# Refining a minibinder against a Synechocystis DUF3750 protein

The target is a DUF3750 domain-containing protein from Synechocystis, possibly just one domain of it: MAMEVQLRWAKIPFVGRWAVHYWYVIGDRHGQTLANVQRWEVWQRRELKPQSWGHLHRNLLAPQAGVGNGPSFLAQQWSGSLGDRLGEIILHSPHTYPHCYSYRYWPGPNSNTYAQWVLEQAAIDFDLGWRGVGRGYGKLIFPRFSHGHRQLER

The starting binder is a helical protein of 66 residues: DEEDYDFDEKEEKEAFEFIRKVMEIVQDGGDEEAFEKLLKTVSPKLREFVVKMYKNMKKMHEEQNQ

Here is the predicted structure of the unmutated complex.
């Protein structure tokens, strides 16, 4: 299966200089289009529906929907063998991700805990940045403020 | 979404610390007494920002828990 995996992000309203939300969009690559598109994310809201496993959701929102009607952005995408591996990890995450049923805004586990966990399962070295609050949950990681702001303002 | 306050480096660190503390208060049920105590520790320049942030984060939290 030829899967593409996108990592997307949006600023959290009122605190976007300091905190963002990451999520995944996955789909089948057909030339310049994606088919069977799915959105995968962790949110504070819990749903006990077929497409939710505690705080982990499949297709809770439209693939590119931001936070609070704000814009969303593409951080990175993967295709080929990496896309297939990431997609497999995400599709199995309801049974493998350890924090489906717990959530804290700080220090986590939260949306960015999930995003980082997926990258780690794939052994992908991608930097979520310091605004990815919760990415280091269960690890000794401390946010850095001063230099990250200039990069995040773009 | 005009979070575009003109803060220097010290004020940015202070803002981040208050964001974290506000998130904790909101997630623990939005205790108004706890927030009022926190607000007394906020620099005058940041006070309006912290009040606005609390109100909006509380609203957003309540909407997500419906």
């Amino acid at each position: 299966m030829a899967m593409e995996v996108q990592l997307r992000w949006a600023k959290i309203p009122f605190v976007g200089r300091w905190a963002v939300h990451y999520w995944y969009v996955i789909g089948d690559r057909h030339g310049q289009t994606l088919a069977n598109v799915q959105r995968w994310e962790v949110w504070q809201r819990r749903e006990l529906k077929p497409q939710s496993w505690g705080h982990l959701h499949r297709n809770l929102l439209a693939p590119q929907a931001g936070v609070g009607n704000g814009p969303s952005f593409l951080a990175q995408q993967w295709s080929g063998s990496l896309g297939d591996r990431l997609g497999e990890i995400i599709l199995h995450s309801p049974h493998t991700y350890p924090h489906c049923y717990s959530y804290r805004y700080w220090p986590g586990p939260n949306s960015n805990t999930y995003a980082q966990w997926v990258l780690e399962q794939a052994a992908i070295d991608f930097d979520l940045g310091w605004r990815g609050v919760g990415r280091g949950y269960g690890k000794l990681i401390f946010p850095r403020f001063s230099h990250g702001h200039r990069q995040l303002e773009r | 979404d005009e979070e575009d306050y003109d803060f220097d480096e010290k004020e940015e660190k202070e803002a981040f610390e208050f964001i974290r503390k506000v998130m904790e208060i909101v997630q623990d049920g939005g205790d108004e007494e706890a927030f009022e105590k926190l607000l007394k520790t906020v620099s005058p320049k940041l006070r309006e920002f912290v009040v606005k942030m609390y109100k909006n984060m509380k609203k957003m939290h309540e909407e997500q828990n419906q």

The site lies on target loops, including Phe14 to Trp18 and Arg104 to Trp106, and the binder meets it mainly through helices 1 and 3. All structures and binding outcomes here are computed, and none has been measured in an assay. Mutations are always in the binder, and target residues are labelled as such.

## 1. Gln27→Trp and Gln64→Arg

Gln27, in helix 1, hydrogen-bonds to target Arg104 and the backbone on either side. Gln64, in helix 3, rests against target Trp43. With these mutations, the binder is predicted to bind less avidly, so both are dropped.

The binder shifts, bringing Trp27 to target Trp43 and breaking the salt bridge between Asp28 and target Arg104. Arg64 pairs with target Glu41 but approaches the like charge of target Arg39. Losing the glutamine's hydrogen bonds may remove an anchor.

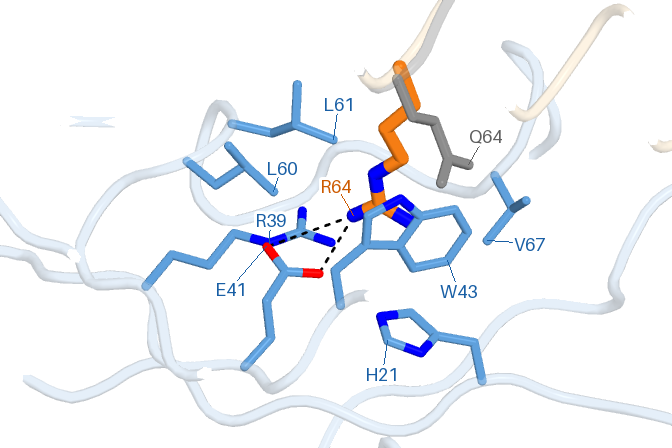
Gln64→Arg near target Arg39, Glu41 and Trp43, with the old binder laid onto the new pose (old side chain gray, new one orange, target residues blue). Here and below, any dashes link polar atoms that lie close in one sampled model; the text goes by what most predictions agree on, which may be fewer bonds.

## 2. Met23→Lys and Lys52→Leu

Met23, in helix 1, lies against target Tyr105, while Lys52, in helix 3, has no lasting contact. The variant is predicted to associate far less readily than the starting design and is discarded.

No reliable pose emerges. Burying a charge beside an aromatic ring could be costly, but Leu52 may also contribute.

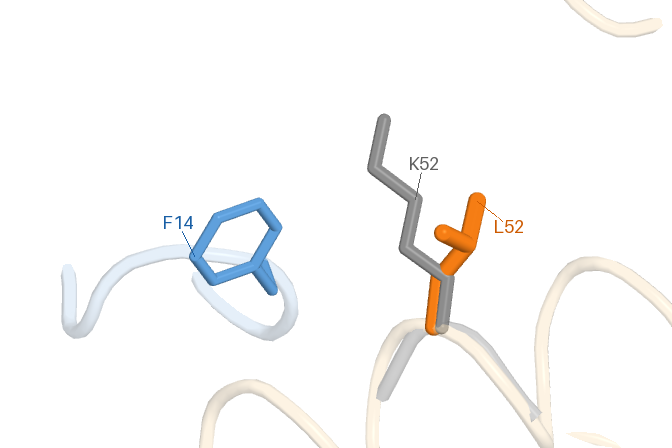
Lys52→Leu near target Phe14, with the variant laid onto the earlier pose.

## 3. Glu12→Met and Ala15→Val

Both positions, in helix 1, touch target Trp18. Glu12 also hydrogen-bonds to it and forms a salt bridge with target Arg17. The mutated sequence is predicted to bind more tightly and becomes the best design so far.

Met12 lies along both target residues, with a backbone hydrogen bond to the tryptophan, which Val15 also touches. Binder Phe49 and Met53 gain contact with target Phe14. Nonpolar cover around the tryptophan seems to outweigh the lost salt bridge.

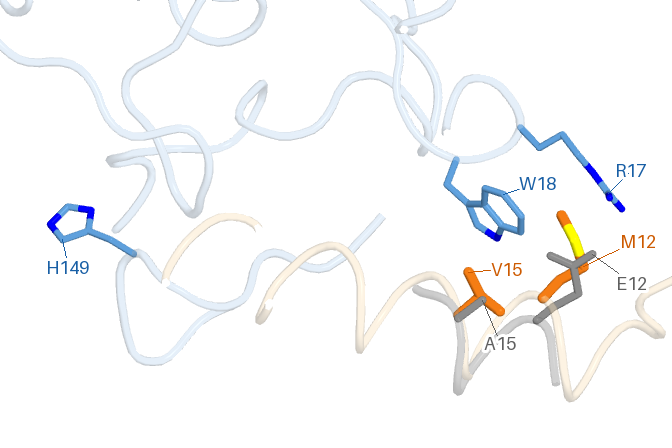
Glu12→Met and Ala15→Val beside target Arg17 and Trp18.

## 4. Phe7→His and Glu63→Trp

Phe7, in the opening loop, leans on target Trp18, whereas Glu63, in helix 3, has no regular partner. Predicted binding moves sharply downward, and neither mutation is kept.

His7 loses hold of the target, Trp63 only grazes target Trp43, and Met12 moves from target Arg17 to Trp130. The smaller, more polar histidine probably covers target Trp18 poorly.

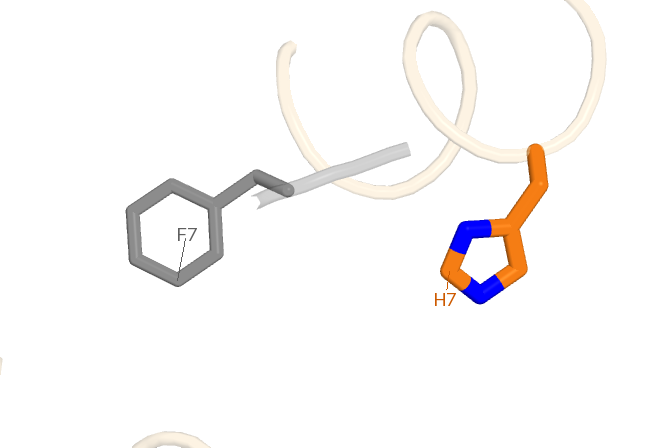
Phe7→His, with the old binder laid onto the new pose and no target residue close enough to draw.

## 5. Phe7→Lys, Arg20→His and Lys52→Val

Phe7 contacts target Trp18, Arg20 in helix 1 contacts target Trp106, and Lys52 now reaches target Phe14. For predicted binding, this variant is far inferior to the best design so far and is set aside.

Its placement is too uncertain to read contacts from. Losing Phe7 is a plausible cause, though Lys52 has also been replaced in both variants that lack a reliable pose.

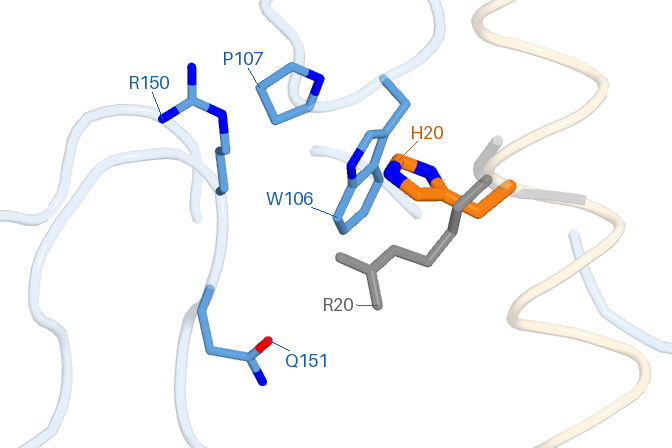
Arg20→His near target Trp106 and Pro107, with the variant laid onto the earlier pose.

## 6. Phe16→Tyr, Glu24→Val and Met60→Phe

In helix 1, Phe16 touches target Trp18, Trp130 and Val133, and Glu24 skims target Arg104 and Trp106. Met60, in helix 3, meets target Pro13. With these mutations, the binder is expected to bind more avidly, and all three are carried forward.

Tyr16 keeps the ring contacts and adds a hydrogen bond to the backbone of target Trp130. Val24 settles against target Trp106, and Phe60 spans target Pro13, Trp43 and Val67. Together, these gains apparently outweigh some lost contact with target Phe14.

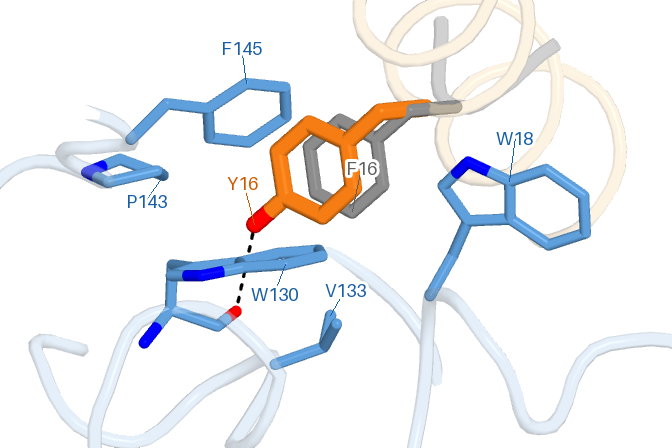
Phe16→Tyr among target Trp18, Trp130, Val133 and Phe145.

## 7. Glu3→Ile, Phe7→Tyr and Asp28→Asn

Glu3, in the opening loop, forms a salt bridge with target Lys11 and touches target Arg17. Phe7 contacts target Trp18, and Asp28, in helix 1, pairs with target Arg104. The variant is predicted to associate less readily and is dropped.

Ile3 has no lasting contact, Tyr7 touches target Arg17 and Trp18, and Asn28 makes only a hydrogen bond to target Arg104. Binder Glu2 also releases target Arg17. A loosened opening loop may explain the decline.

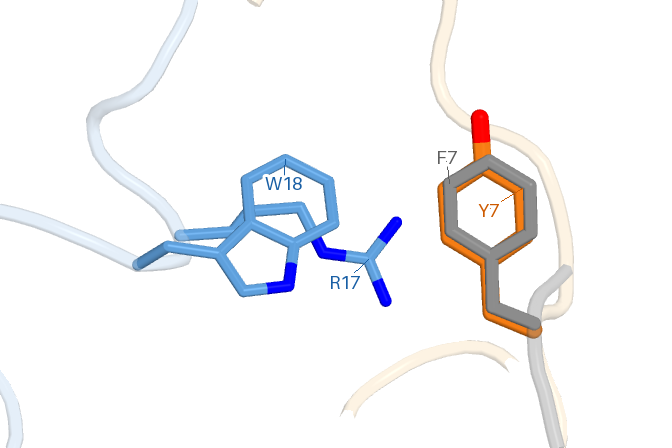
Phe7→Tyr beside target Arg17 and Trp18.

## 8. Met23→Val, Asn56→Tyr and Gln66→Asp

Met23 now reaches target Tyr105, Trp106 and Val133. Asn56, in helix 3, touches target Phe14, and the terminal Gln66 brushes target Arg45. This sequence is predicted to bind more loosely and is not retained.

Val23 falls short of target Val133, while Tyr16 loses that residue and its hydrogen bond too. Tyr56 adds target Pro13, and Asp66 stays peripheral. Position 23 may need methionine's nonpolar reach.

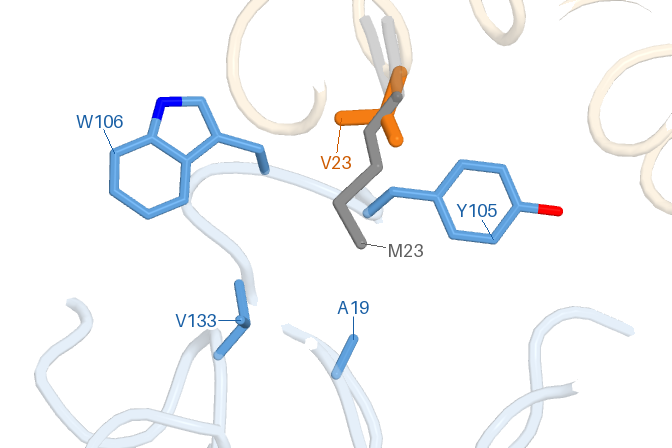
Met23→Val near target Tyr105, Trp106 and Val133.

## 9. Tyr16→Arg, Leu46→Val and Met53→Ala

Tyr16 sits among target Trp18, Trp130 and Val133. In helix 3, Leu46 has no regular partner and Met53 touches target Val15. Predicted binding shows no clear movement, so the best design so far stands.

Arg16 retains only target Trp130, Val46 remains out of contact, and Ala53 hardly reaches target Val15. The contacts do not explain why these losses cost so little.

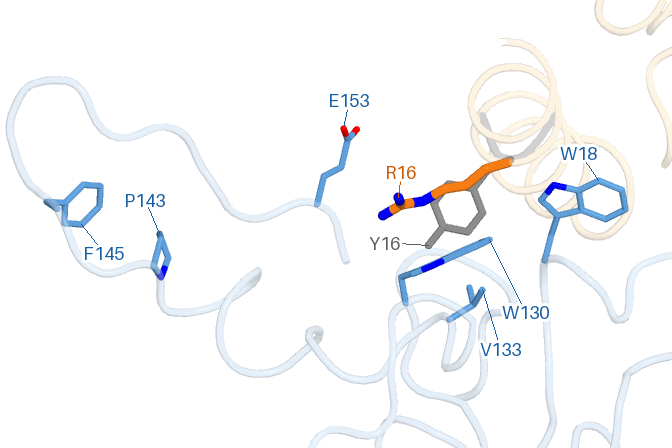
Tyr16→Arg near target Trp18, Trp130 and Val133.

## 10. Arg20→Leu, Val22→Ile and Val26→Ile

Along helix 1, Arg20 lies against target Trp106, Val22 has no steady partner, and Val26 grazes target Tyr105. In predicted binding, the variant is superior and becomes the best design so far.

Leu20 touches target Trp106 and Val133, while the isoleucines add no contacts. Gln27 moves a hydrogen bond from the backbone of target Tyr103 to that of Trp106. Leucine probably suits this nonpolar patch better than a charge does, although the isoleucines could help by stabilizing the binder.

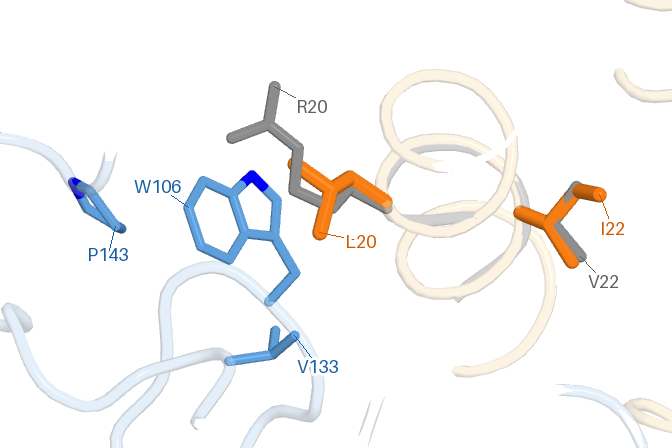
Arg20→Leu and Val22→Ile, with target Trp106, Val133 and Pro143.

## 11. Glu33→Ala, Lys40→Ala and Asn56→His

Glu33 and Lys40, in helix 2, have no lasting target contacts, and Asn56 touches target Phe14. With these mutations, the binder is expected to bind much as before, so none is adopted.

The alanines stay clear of the target and His56 keeps the same partner, leaving the interface essentially unchanged.

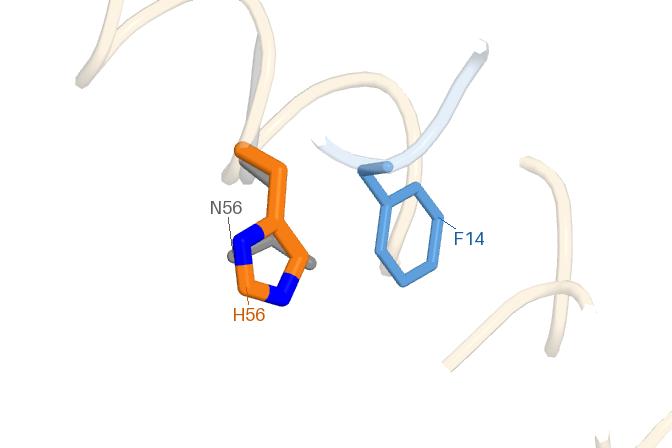
Asn56→His beside target Phe14.

## 12. Ile19→Val and Asn56→His

Ile19, in helix 1, contacts target Val15 and Trp18, while Asn56 meets target Phe14. The variant is predicted to associate about as readily as the best design so far, which stays.

Val19 loses target Val15 but keeps Trp18, and His56 preserves its contact. A slightly smaller nonpolar side chain seems sufficient at position 19.

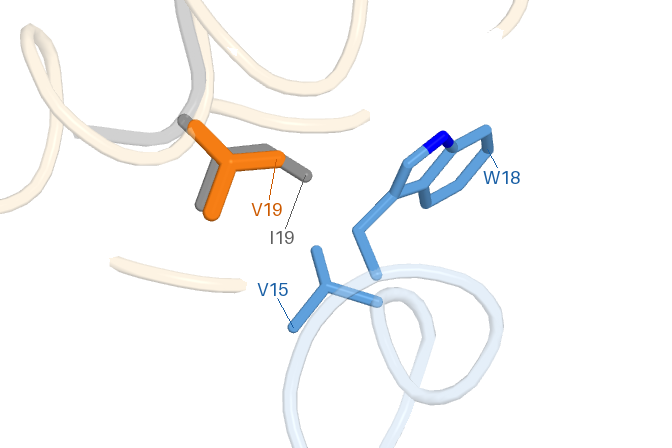
Ile19→Val near target Val15 and Trp18.

## 13. Ile19→Val and Met57→Leu

Ile19 and Met57, the latter in helix 3, both touch target Val15, and Ile19 also meets target Trp18. This sequence is predicted to bind with similar tightness and is not carried forward.

Both replacements keep their partners. Elsewhere, Phe60 trades target Trp43 for Phe14, one of several small rearrangements that may cancel out.

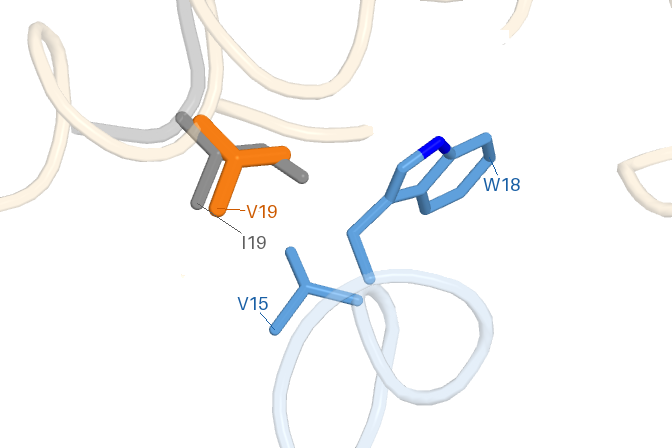
Ile19→Val with target Val15 and Trp18.

## 14. Asp31→Ser, Val42→Ala and Asn56→His

Asp31 and Val42 occupy binder loops without steady target contacts, and Asn56 lies against target Phe14. Predicted binding stays roughly level, and the mutations are left behind.

Neither new loop residue engages the target. His56 again touches target Phe14, suggesting that it and asparagine are interchangeable here.

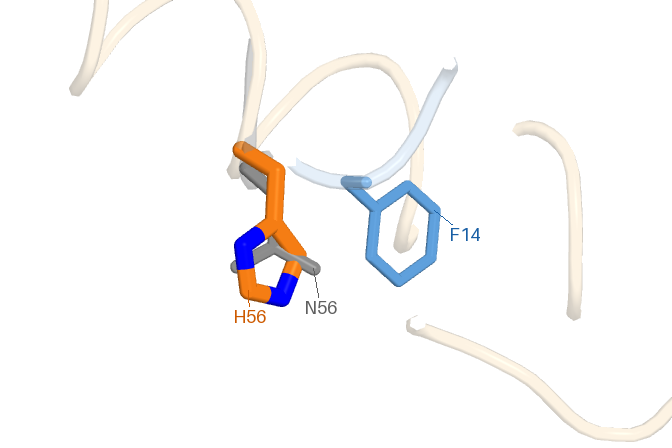
Asn56→His next to target Phe14.

## 15. Met53→Ala and Glu63→Asp

Met53 rests against target Val15, and Glu63 has no regular partner. For predicted binding, the variant is on par with the best design so far and does not replace it.

Ala53 touches target Phe14 instead, and Asp63 remains unengaged. As in variant 9, the long side chain at position 53 appears dispensable.

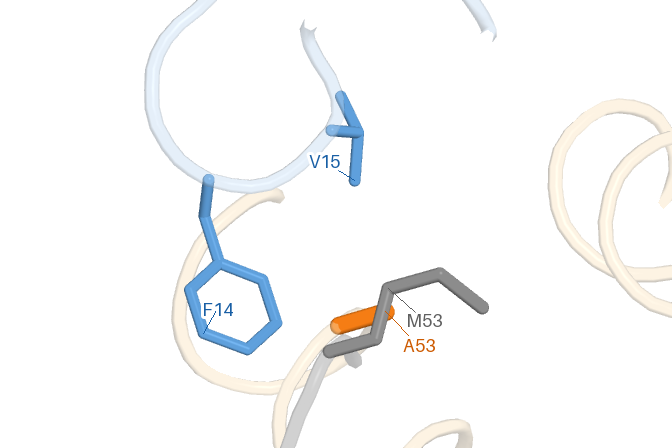
Met53→Ala near target Phe14 and Val15.

## 16. Glu2→Gln, Asp28→Asn and Gln66→Arg

Glu2 now touches target Phe14, Asp28 forms its salt bridge with target Arg104, and Gln66 skims target Arg45. With these mutations, predicted avidity for the target is about the same, so nothing is adopted.

Gln2 loses contact, Arg66 stays marginal, and Asn28 hydrogen-bonds to target Arg104. The salt bridge seems optional, which points toward the opening loop as the problem in variant 7.

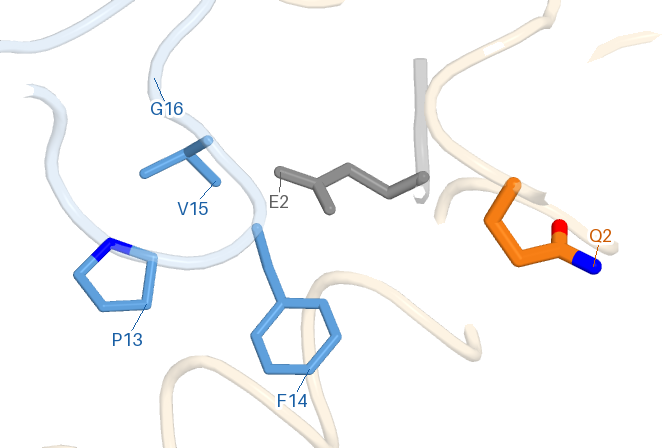
Glu2→Gln near target Pro13, Phe14 and Val15.

## 17. Tyr16→Arg, Val24→Met and Phe60→Leu

Tyr16 contacts target Trp18, Trp130, Val133 and now Phe145. Val24 meets target Trp106, and Phe60 bridges target Pro13, Trp43 and Val67. The variant is predicted to associate less readily and is discarded.

Arg16 keeps both tryptophans and the backbone hydrogen bond but nears the like charge of target Arg135. Met24 retains target Trp106. Leu60 only brushes target Ile12 and Pro13, and Gln64 loses its hydrogen bond to target Trp43. Since variant 9 tolerates Arg16, the missing ring at position 60 is the likelier cause, though it is not tested alone.

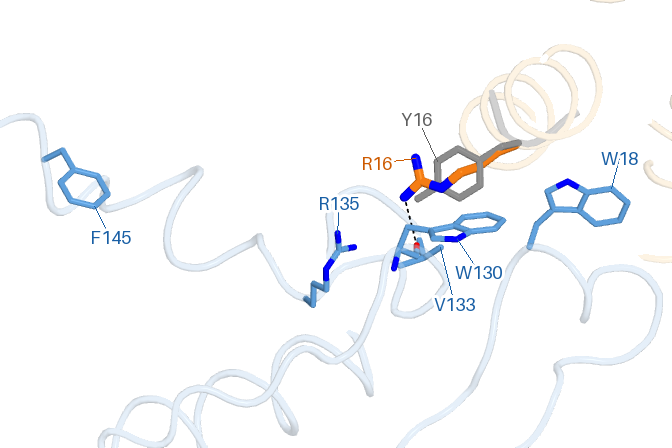
Tyr16→Arg near target Trp18, Trp130 and Arg135.

## 18. Glu3→Asp and Gln64→Glu

Glu3 touches target Arg17. Gln64 lies against target Trp43 and Gln44, with hydrogen bonds to target Trp43 and, through its backbone, Arg45. This sequence is predicted to bind about as tightly and is not kept.

Asp3 only just reaches target Arg17, while Glu64 preserves the glutamine's contacts, probably because their shapes are so alike.

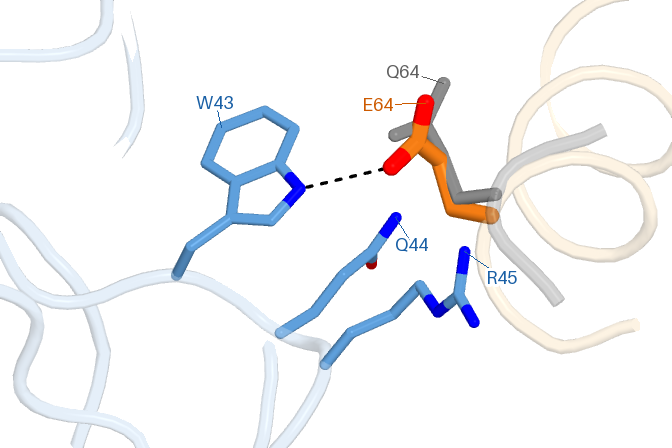
Gln64→Glu beside target Trp43, Gln44 and Arg45.

## The final design and what the target favors

The best design overall is variant 10, which includes the mutations of variants 3 and 6: DEEDYDFDEKEMKEVYEFILKIMVIIQDGGDEEAFEKLLKTVSPKLREFVVKMYKNMKKFHEEQNQ

It is predicted to bind far better than the starting design, with a confidently modelled interface.

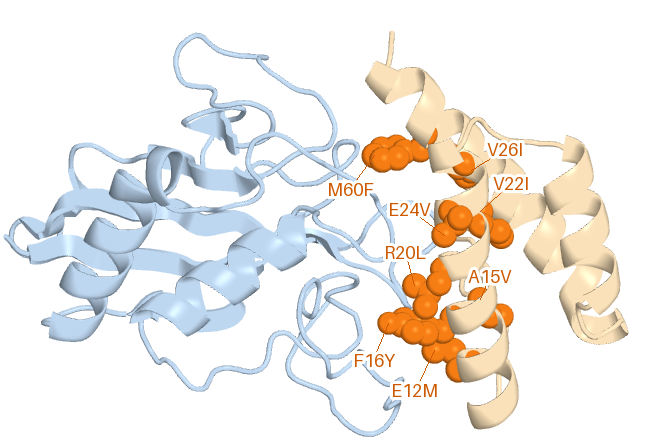
The final complex, with the target pale blue, the binder pale orange and side chains that differ from the start as orange spheres.

The predictions favor broad nonpolar cover of the target's aromatic loops. Binder Phe7, Met12, Val15 and an isoleucine or valine at position 19 surround target Trp18, with Tyr16 extending to target Trp130. Leu20, Met23 and Val24 cover the patch formed by target Tyr105, Trp106 and Val133, and the Phe60 ring joins target Pro13, Trp43 and Val67. Polar anchors complete the interface, with Gln27 bonding to the backbone of target Tyr105 and Trp106, and glutamine or glutamate at position 64 bonding to target Trp43.

Because mutations come in groups, individual lessons remain inferences. The predictions argue against replacing Phe7, shortening or charging Met23, putting a bulky ring at position 27, or shrinking Phe60, and they suggest caution with Lys52. They tolerate alanine at position 53, histidine at 56 and asparagine at 28, and show no gain from the changes tried in helix 2 or its flanking loops.